# Side-chain edits in a minibinder against a SKP1-like protein

The binder covers a largely helical surface on a SKP1-like protein from Asteraceae, where nonpolar side chains lie among charged residues and connecting loops. It is a 63-residue minibinder that lays two helices across this surface. All structures and outcomes here are computed rather than measured, so each binding effect is a prediction.

Target sequence: MSKKMLTFMSKDKQQFTIEEEFAVQSVTIRNMVEEDCASSVIPLPNVHSETLTLVIEYLNKQASVAENDLKKFVDEKQISTLLDLAKAASYLDIKGLMDLACEKLADLIKDMTVEELREIFQIENDFTPEEEQALRAEFPWAFEV

Starting binder: SKEELYKELIELKKELKEVLQKMDELYANYPEGSPEFIRLNEEYTRQKNEILFEIIEVLDAMR

Folding the sequences together gives this model.
């Protein structure tokens, strides 16, 4: 009975438990533990349960798997999931997860045009033809094939 | 404004490619264990992540 467990509560009020040893990869959580503020349920109001499940999966895996296997954690995730993971890792200050998610996001985004990014994020193009022509004239390199 | 956000996204995309190019040059020119590699890789990774979050914020604002 030597393992210390922490309990998180997601934005949508689901509870999750994790060993303190793994949870302190988050600097935010580590600071709470050091300040003796982690003895009750820890609310994470910016993290939905679907994302928190993945965060906890990462925290548990980081201790036990090789770096190449850890990269597989993000390989099949959709961009929306990677964004949620990056935001959660930033909120919780989990450097390893932040770097992992952002590396995959950068690989996916680097060769996309701005128009492709708008389409993936479902952003309406409501520029007038004149506005679009002015943008193309100012940034011709951004619109070249 | 919508136009300003779009211009910012264009510039941020350019900055992202530039940082990624610096990281490629770093991997090509320095041993991964060297102090120079470790320091520069951490700095470029921080810049990459910062640029990515700025891109995300611009895209969220455009929605």
């Amino acid at each position: 009975m030597s393992k210390k467990m922490l309990t998180f509560m997601s934005k949508d009020k689901q509870q999750f438990t994790i060993e303190e040893e793994f949870a302190v990869q988050s600097v935010t959580i580590r600071n709470m533990v050091e300040e003796d503020c982690a003895s009750s349920v820890i609310p994470l109001p910016n993290v939905h349960s679907e994302t928190l499940t993945l965060v906890i999966e990462y925290l548990n895996k980081q201790a036990s798997v090789a770096e190449n296997d850890l990269k597989k954690f993000v390989d099949e995730k959709q961009i929306s999931t990677l964004l949620d993971l990056a935001k959660a890792a930033s909120y919780l200050d989990i450097k390893g997860l932040m770097d992992l998610a952002c590396e995959k996001l950068a690989d996916l985004i680097k060769d996309m045009t701005v128009e492709e990014l708008r389409e993936i994020f479902q952003i309406e193009n409501d520029f007038t033809p004149e506005e679009e022509q002015a943008l193309r004239a100012e940034f011709p390199w951004a619109f070249e094939v | 404004s919508k136009e300003e956000l779009y211009k910012e996204l264009i510039e941020l995309k350019k900055e992202l490619k530039e940082v990624l190019q610096k990281m490629d040059e770093l991997y090509a020119n320095y041993p991964e264990g060297s102090p120079e590699f470790i320091r520069l890789n951490e700095e470029y990774t921080r810049q990459k992540n910062e640029i990515l979050f700025e891109i995300i914020e611009v895209l969220d604002a455009m929605r």

Binder helix 1 runs from target F127, L135 and W141 toward target I109 and K110. Helix 2 covers the target stretch from L83 to A106 and ends beside target F121 and I123. Every target residue cited is numbered 83 or higher, and lower numbers belong to the binder. Each mutant is made from and compared with the reference, meaning the best design so far.

Mutant 1. L20F replaces a helix 1 leucine that rests on target A106 and K110. The complex bearing L20F is likely looser than the reference complex, and the edit is dropped. Phenylalanine keeps both partners, but binder L52 loses target A106 and binder F53 loses target K87. The larger ring may disturb the seating of the neighbouring helix.

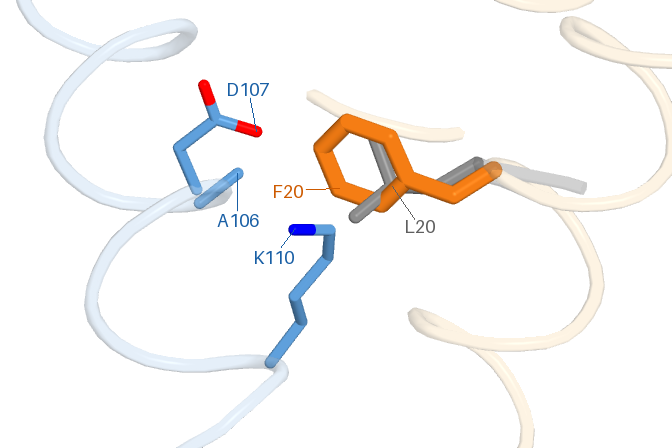
L20F beside target A106, D107 and K110, with the old side chain gray, the new one orange and target residues blue. Dashes in these pictures mark polar contacts in a single prediction; only those that persist from model to model count as bonds in the text.

Mutant 2. K14F puts an aromatic ring in place of a helix 1 lysine lying against target W141. Our model estimates that binding hardly changes, so the reference stays. Phenylalanine meets the same tryptophan. The hydrocarbon stem of lysine may already supply what this contact needs.

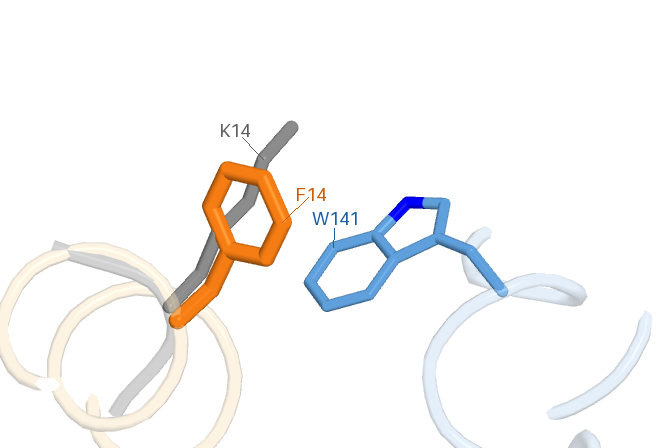
K14F next to target W141.

Mutant 3. K17R and L20F go together into helix 1, where K17 only grazes target K110 and D111, and L20 sits on target A106 and K110. My guess is that the pair weakens predicted binding, and neither is kept. Arginine stays as marginal as lysine, while F20 retains the leucine's partners. Binder F53 again loses target K87, suggesting that the cost of L20F persists.

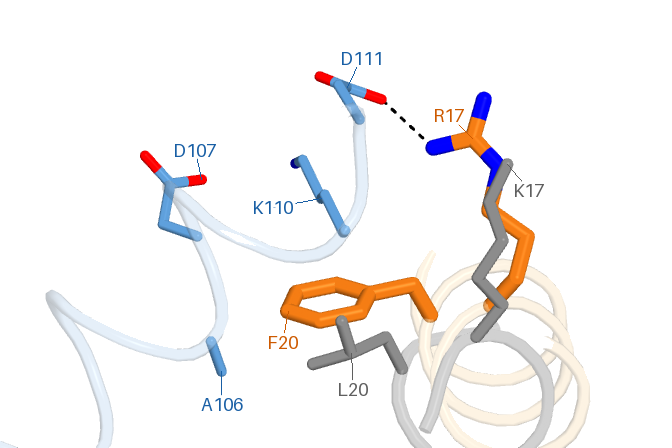
K17R and L20F with target A106, D107, K110 and D111.

Mutant 4. E11Q removes the charge from a helix 1 glutamate that touches target F139. In the model, the mutant behaves as a binder equivalent to the reference and is not adopted. Glutamine leaves F139 and just brushes target W141, so neither the charge nor the original contact appears important here.

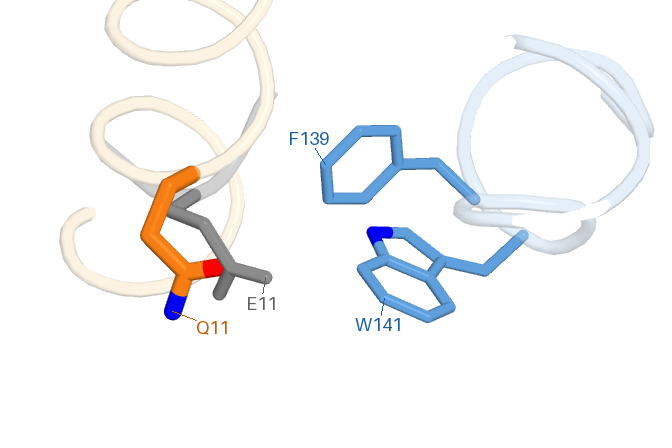
E11Q near target F139 and W141.

Mutant 5. E3L and Y6K alter the start of helix 1. E3 touches target F127, while Y6 lies among target V114, R118, F127, L135 and F143 and hydrogen-bonds to target E115. The modelled complex is likely about as tight as with the reference, which stands. L3 adds target E131 and L135, K6 keeps only V114, F127 and L135, and binder K13 loses its bond to the target K110 backbone. A gain and a loss may cancel, or both edits may matter little.

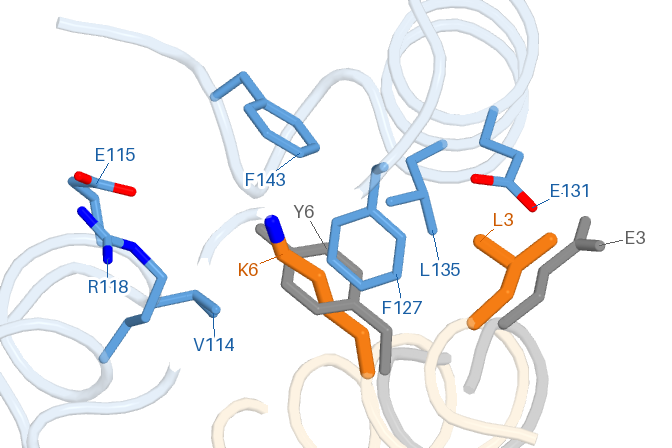
E3L and Y6K among target V114, E115, R118, F127, E131, L135 and F143.

Mutant 6. E3N shortens the residue on target F127, and L52Q changes a helix 2 leucine nestled against target C102, L105 and A106. Our model estimates that the pair diminishes binding, and both are discarded. N3 still reaches F127, but Q52 only skims target C102, E103 and A106. The binder shifts, breaking the salt bridges from its K2 and K7 to target D126 and E138. A polar amide probably suits the leucine's nonpolar patch poorly, though L52Q is not tested alone.

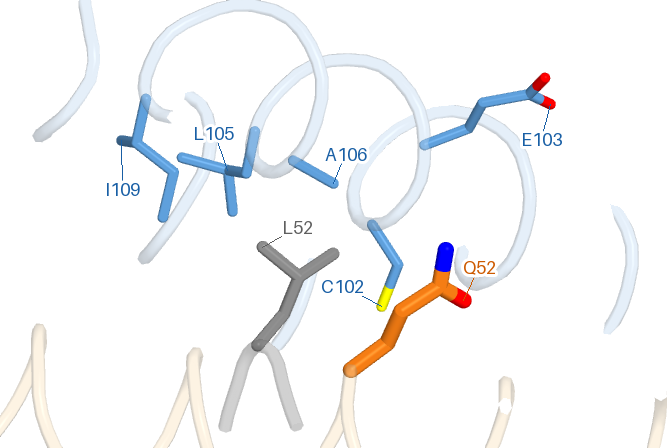
L52Q facing target C102, E103, L105, A106 and I109.

Mutant 7. L16Y enlarges a helix 1 residue touching target I109, and R63A trims the terminal arginine that lies on target F121 and I123. My guess, from the prediction, is that binding weakens greatly, so the reference stays. The binder cannot be placed reliably, leaving no new contacts to interpret. Crowding by tyrosine and loss of terminal packing are both plausible.

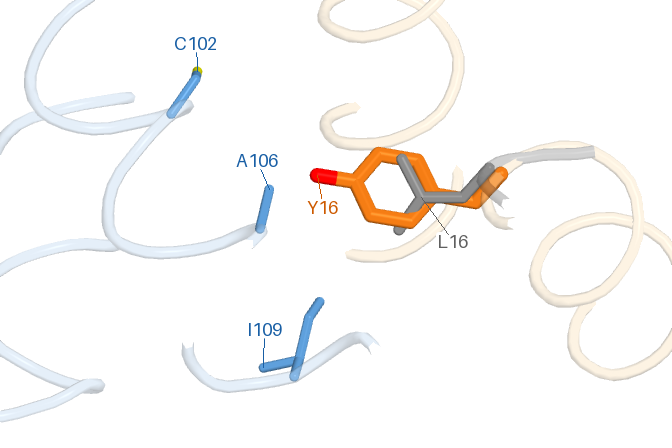
L16Y with target C102, A106 and I109.

Mutant 8. Y6M exchanges the tyrosine that bonds to target E115 and contacts target V114, R118, F127, L135 and F143. The mutant behaves as an improved binder in the model and becomes the reference. Methionine keeps V114, F127 and L135. Binder I10 gains target L135, and binder K17 now lies on target K110 and forms a salt bridge with target D111, although binder K7, L9 and F53 give up some packing. A flexible, uncharged side chain may let helix 1 settle better than the rigid ring does.

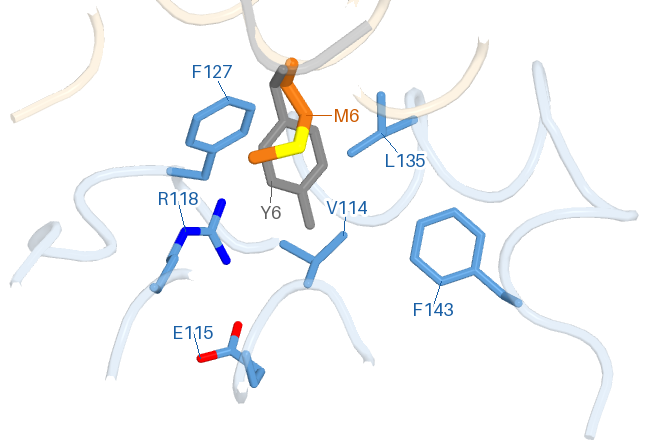
Y6M among target V114, E115, R118, F127, L135 and F143.

Mutant 9. T45H replaces a helix 2 threonine at the fringe of target D99. The complex with T45H is predicted to be looser, and threonine is retained. Histidine finds no lasting partner. Far away, binder K2 loses its salt bridge to target D126, K2 and M6 leave target F127, and binder E11 nears the like-charged target E138. The cost therefore seems indirect, as the local contacts do not explain it.

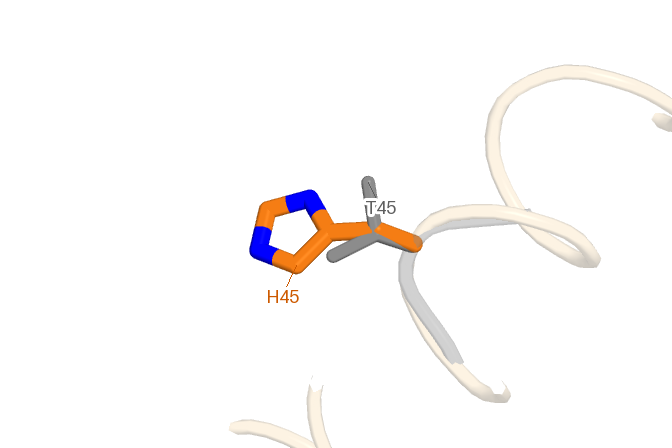
T45H with the old binder laid onto the new pose and no target residue close enough to draw.

Mutant 10. K17D reverses the charge of the lysine that lies on target K110 and pairs with target D111. Our model estimates that this diminishes binding, so lysine stays. Aspartate scarcely reaches K110, the salt bridge disappears, and binder K13 loses hydrogen bonds to the backbone of target I109 and K110. A short acid probably fits poorly near the acidic D111.

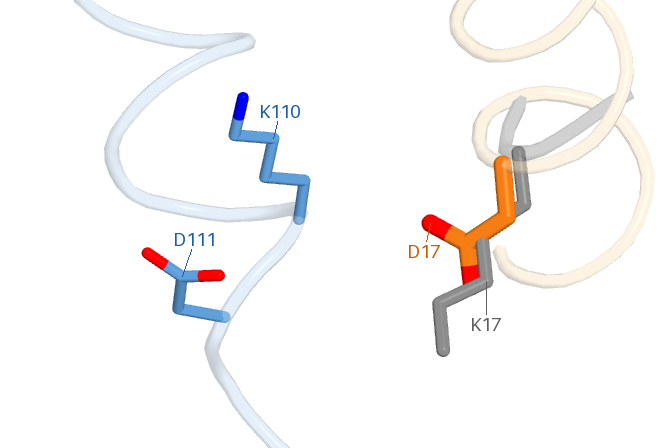
K17D opposite target K110 and D111.

Mutant 11. K48Y replaces a helix 2 lysine on target A106, and R63F replaces an arginine now only loosely touching target F121, Q122 and I123. The mutant is predicted to be a severely compromised binder and is set aside. Y48 makes glancing contact with target E103 and A106, while F63 settles on target L83 and F121. The binder moves, separating its K2 and M6 from target F127 and breaking the K2 salt bridge. Either ring could drive this displacement.

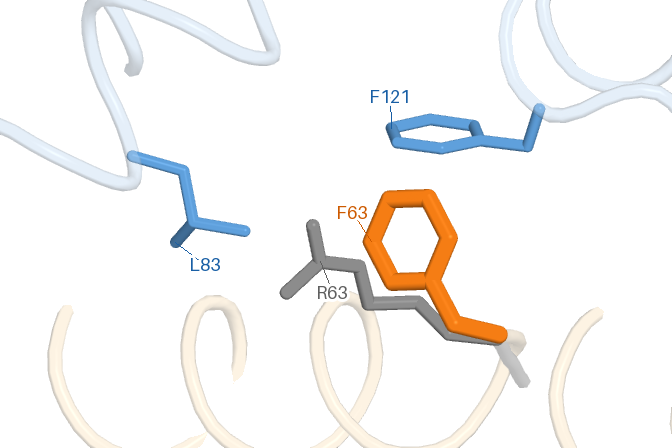
R63F by target L83 and F121, with the old binder laid onto the new pose.

Mutant 12. N49L changes a helix 2 asparagine that hydrogen-bonds to target D99 and touches target C102. The resulting complex is likely looser in the model, and the edit is not kept. Leucine holds no consistent contact, and binder K48 and L52 lose target A106 and L105, respectively. Leucine is close to asparagine in size, which points to the missing hydrogen bond as the cause.

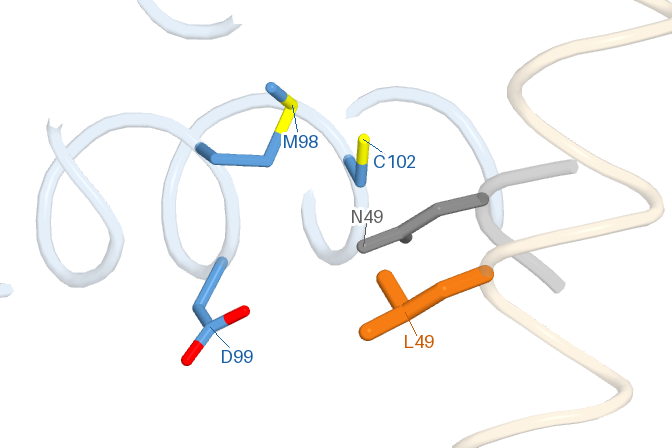
N49L beside target M98, D99 and C102.

Mutant 13. K48R swaps the lysine on target A106 for another positive residue. The complex bearing K48R is predicted to be tighter, making this the reference, with Y6M retained. Arginine keeps A106, extends along target E103 and hydrogen-bonds to the backbone of target D99. Binder F53 also regains target K87. The longer reach and extra hydrogen-bond donors of arginine probably anchor helix 2 on this acidic stretch.

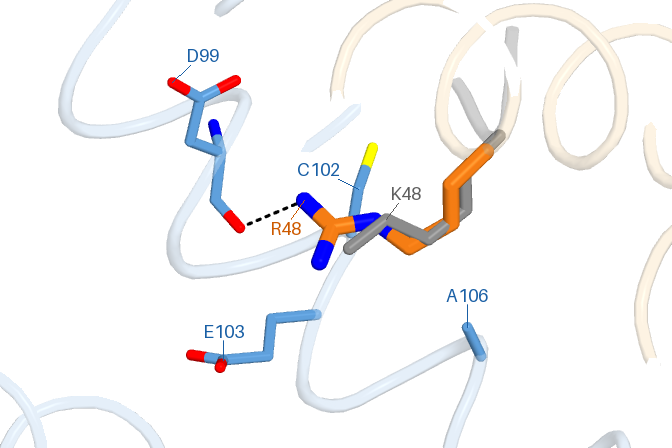
K48R alongside target D99, C102, E103 and A106.

Mutant 14. K17Y replaces the lysine paired with target D111, and R48F replaces the arginine spanning target D99, E103 and A106. Our model estimates that binding falls sharply, and neither edit is carried forward. Y17 has no stable partner, F48 keeps only A106, and the binder shifts, losing the salt bridges from its K2 and K7. Removing positive charges that face target acids is a likely cause, though each edit's share is unknown.

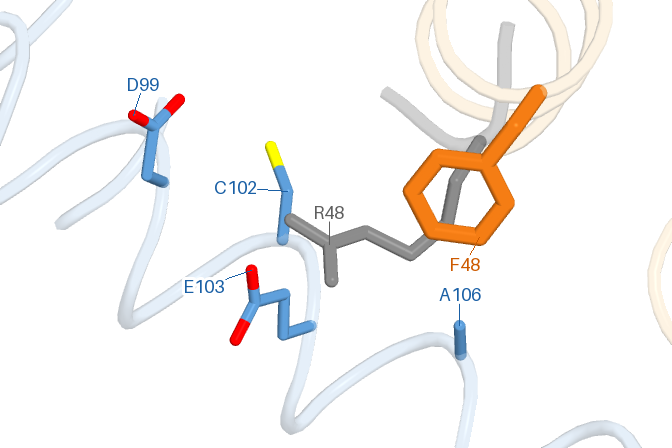
R48F alongside target D99, C102, E103 and A106.

Mutant 15. I10V shortens a helix 1 residue surrounded by target L135, F139, W141, A142 and F143. F53Y adds a hydroxyl to the helix 2 ring on target A86, K87, S90, M98 and C102. I expect binding to be essentially unchanged, and the reference stands. V10 loses L135 and F143, while Y53 loses K87 but bonds to the A86 backbone. Both conservative edits may be tolerated, or their effects may offset.

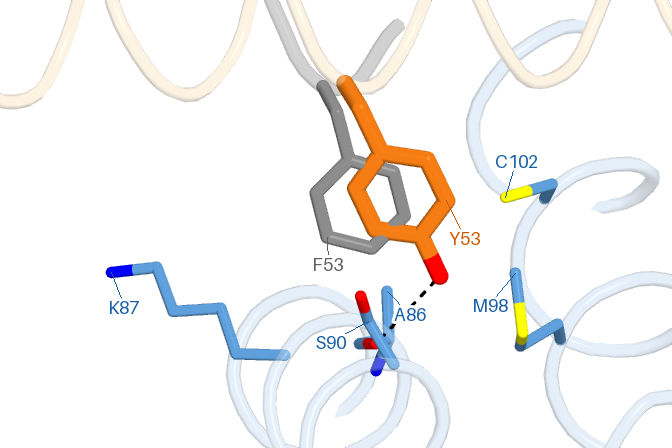
F53Y against target A86, K87, S90, M98 and C102.

Mutant 16. E11D shortens the glutamate on target F139 while preserving its charge. The mutant is computed to bind about as well as the reference, so E11 remains. Aspartate barely reaches F139. Together with E11Q, this suggests that the contact contributes little.

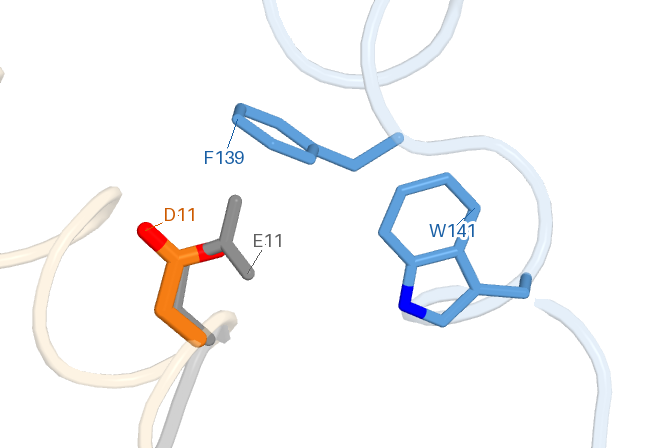
E11D near target F139 and W141.

Mutant 17. N49I puts a branched hydrocarbon where asparagine bonds to target D99 and touches target C102. The modelled complex is likely looser than with the reference, and asparagine stays. Isoleucine contacts target M98 and C102, but D99 loses its hydrogen bonds to both this position and binder R48. As with leucine, a nonpolar side chain seems unable to replace the amide.

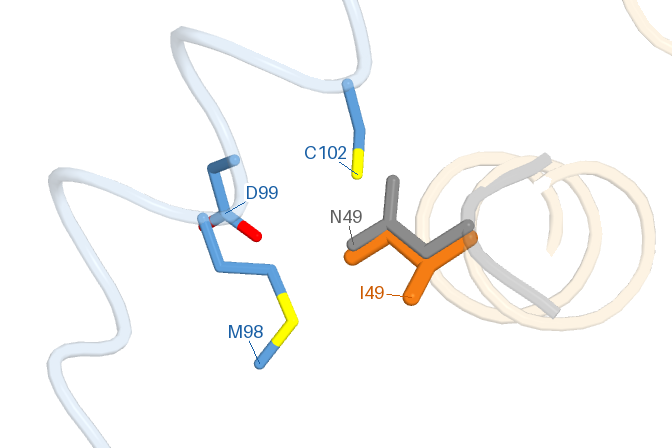
N49I beside target M98, D99 and C102.

Mutant 18. T45N and D60Y edit helix 2, where T45 grazes target D99 and D60 forms a salt bridge with target K87. Our model estimates no real change in binding, and neither is adopted. N45 now rests against D99, Y60 trades the salt bridge for contact with target F121, and binder F53 loses target S90. The bridge appears replaceable, at least in this combination.

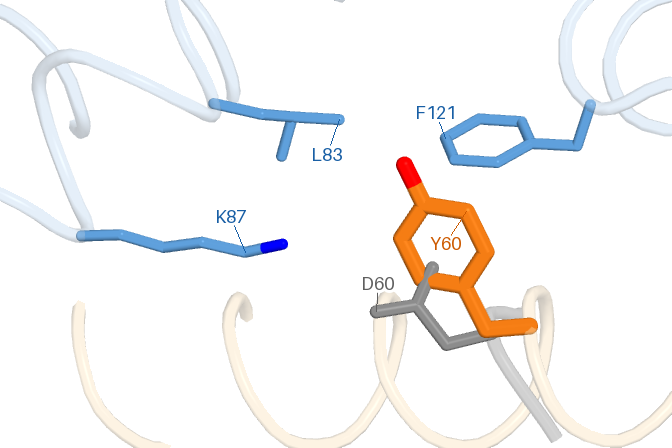
D60Y with target L83, K87 and F121.

Mutant 19. E3M replaces a glutamate now close to the like-charged target E131, and L59A trims a helix 2 leucine on target L117, F121 and I123. My guess is that the pair strengthens predicted binding, and both enter the reference. M3 lies across target F127, E131 and L135, while A59 keeps only F121. Binder K2 gains a bond to the target E124 backbone, and binder M6 and I10 reach target R118 and V114, respectively. Relief of repulsion and added packing could explain the gain, but neither edit is isolated.

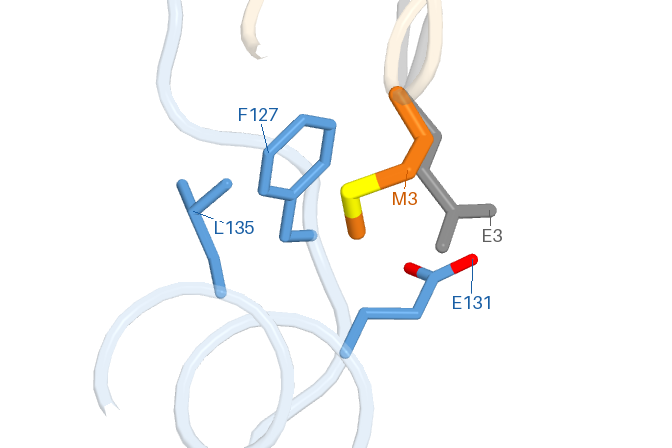
E3M against target F127, E131 and L135.

The best design of the series carries E3M, Y6M, K48R and L59A. It ranks far above the start in predicted binding, and its interface is modelled with confidence.

Final binder: SKMELMKELIELKKELKEVLQKMDELYANYPEGSPEFIRLNEEYTRQRNEILFEIIEVADAMR

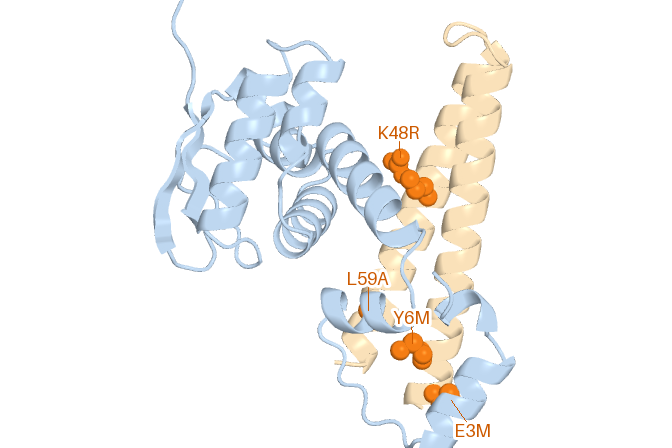
The whole final complex, with the target pale blue, the binder pale orange and side chains that differ from the start as orange spheres.

Along binder helix 1, the predictions favor nonpolar side chains at positions 3, 6 and 10, covering the target patch formed by V114, F127, L135, F139 and W141. Methionine at 6 is supported on its own, and methionine at 3 only alongside alanine at 59. Binder lysines border this patch: K2, K7 and K17 pair with target D126, E138 and D111, and K13 bonds to the target backbone. Of these, only K17 is tested directly. Positions 11 and 14 tolerate the edits tried.

Along helix 2, the predictions favor arginine at 48 and asparagine at 49 for hydrogen bonds to target D99. They are also consistent with leucine at 52 on target C102 and L105, and an aromatic ring at 53 near target A86 and M98.

Single edits argue against an acid at binder position 17, phenylalanine for the leucine at 20, histidine at 45 and aliphatic residues at 49. Paired edits warn, less specifically, against glutamine at 52 and aromatic rings at 16, 17, 48 and 63. Overall, the predictions favor moderately sized nonpolar side chains on this target's hydrophobic patches, with positive charges or hydrogen-bond donors facing the acids around them.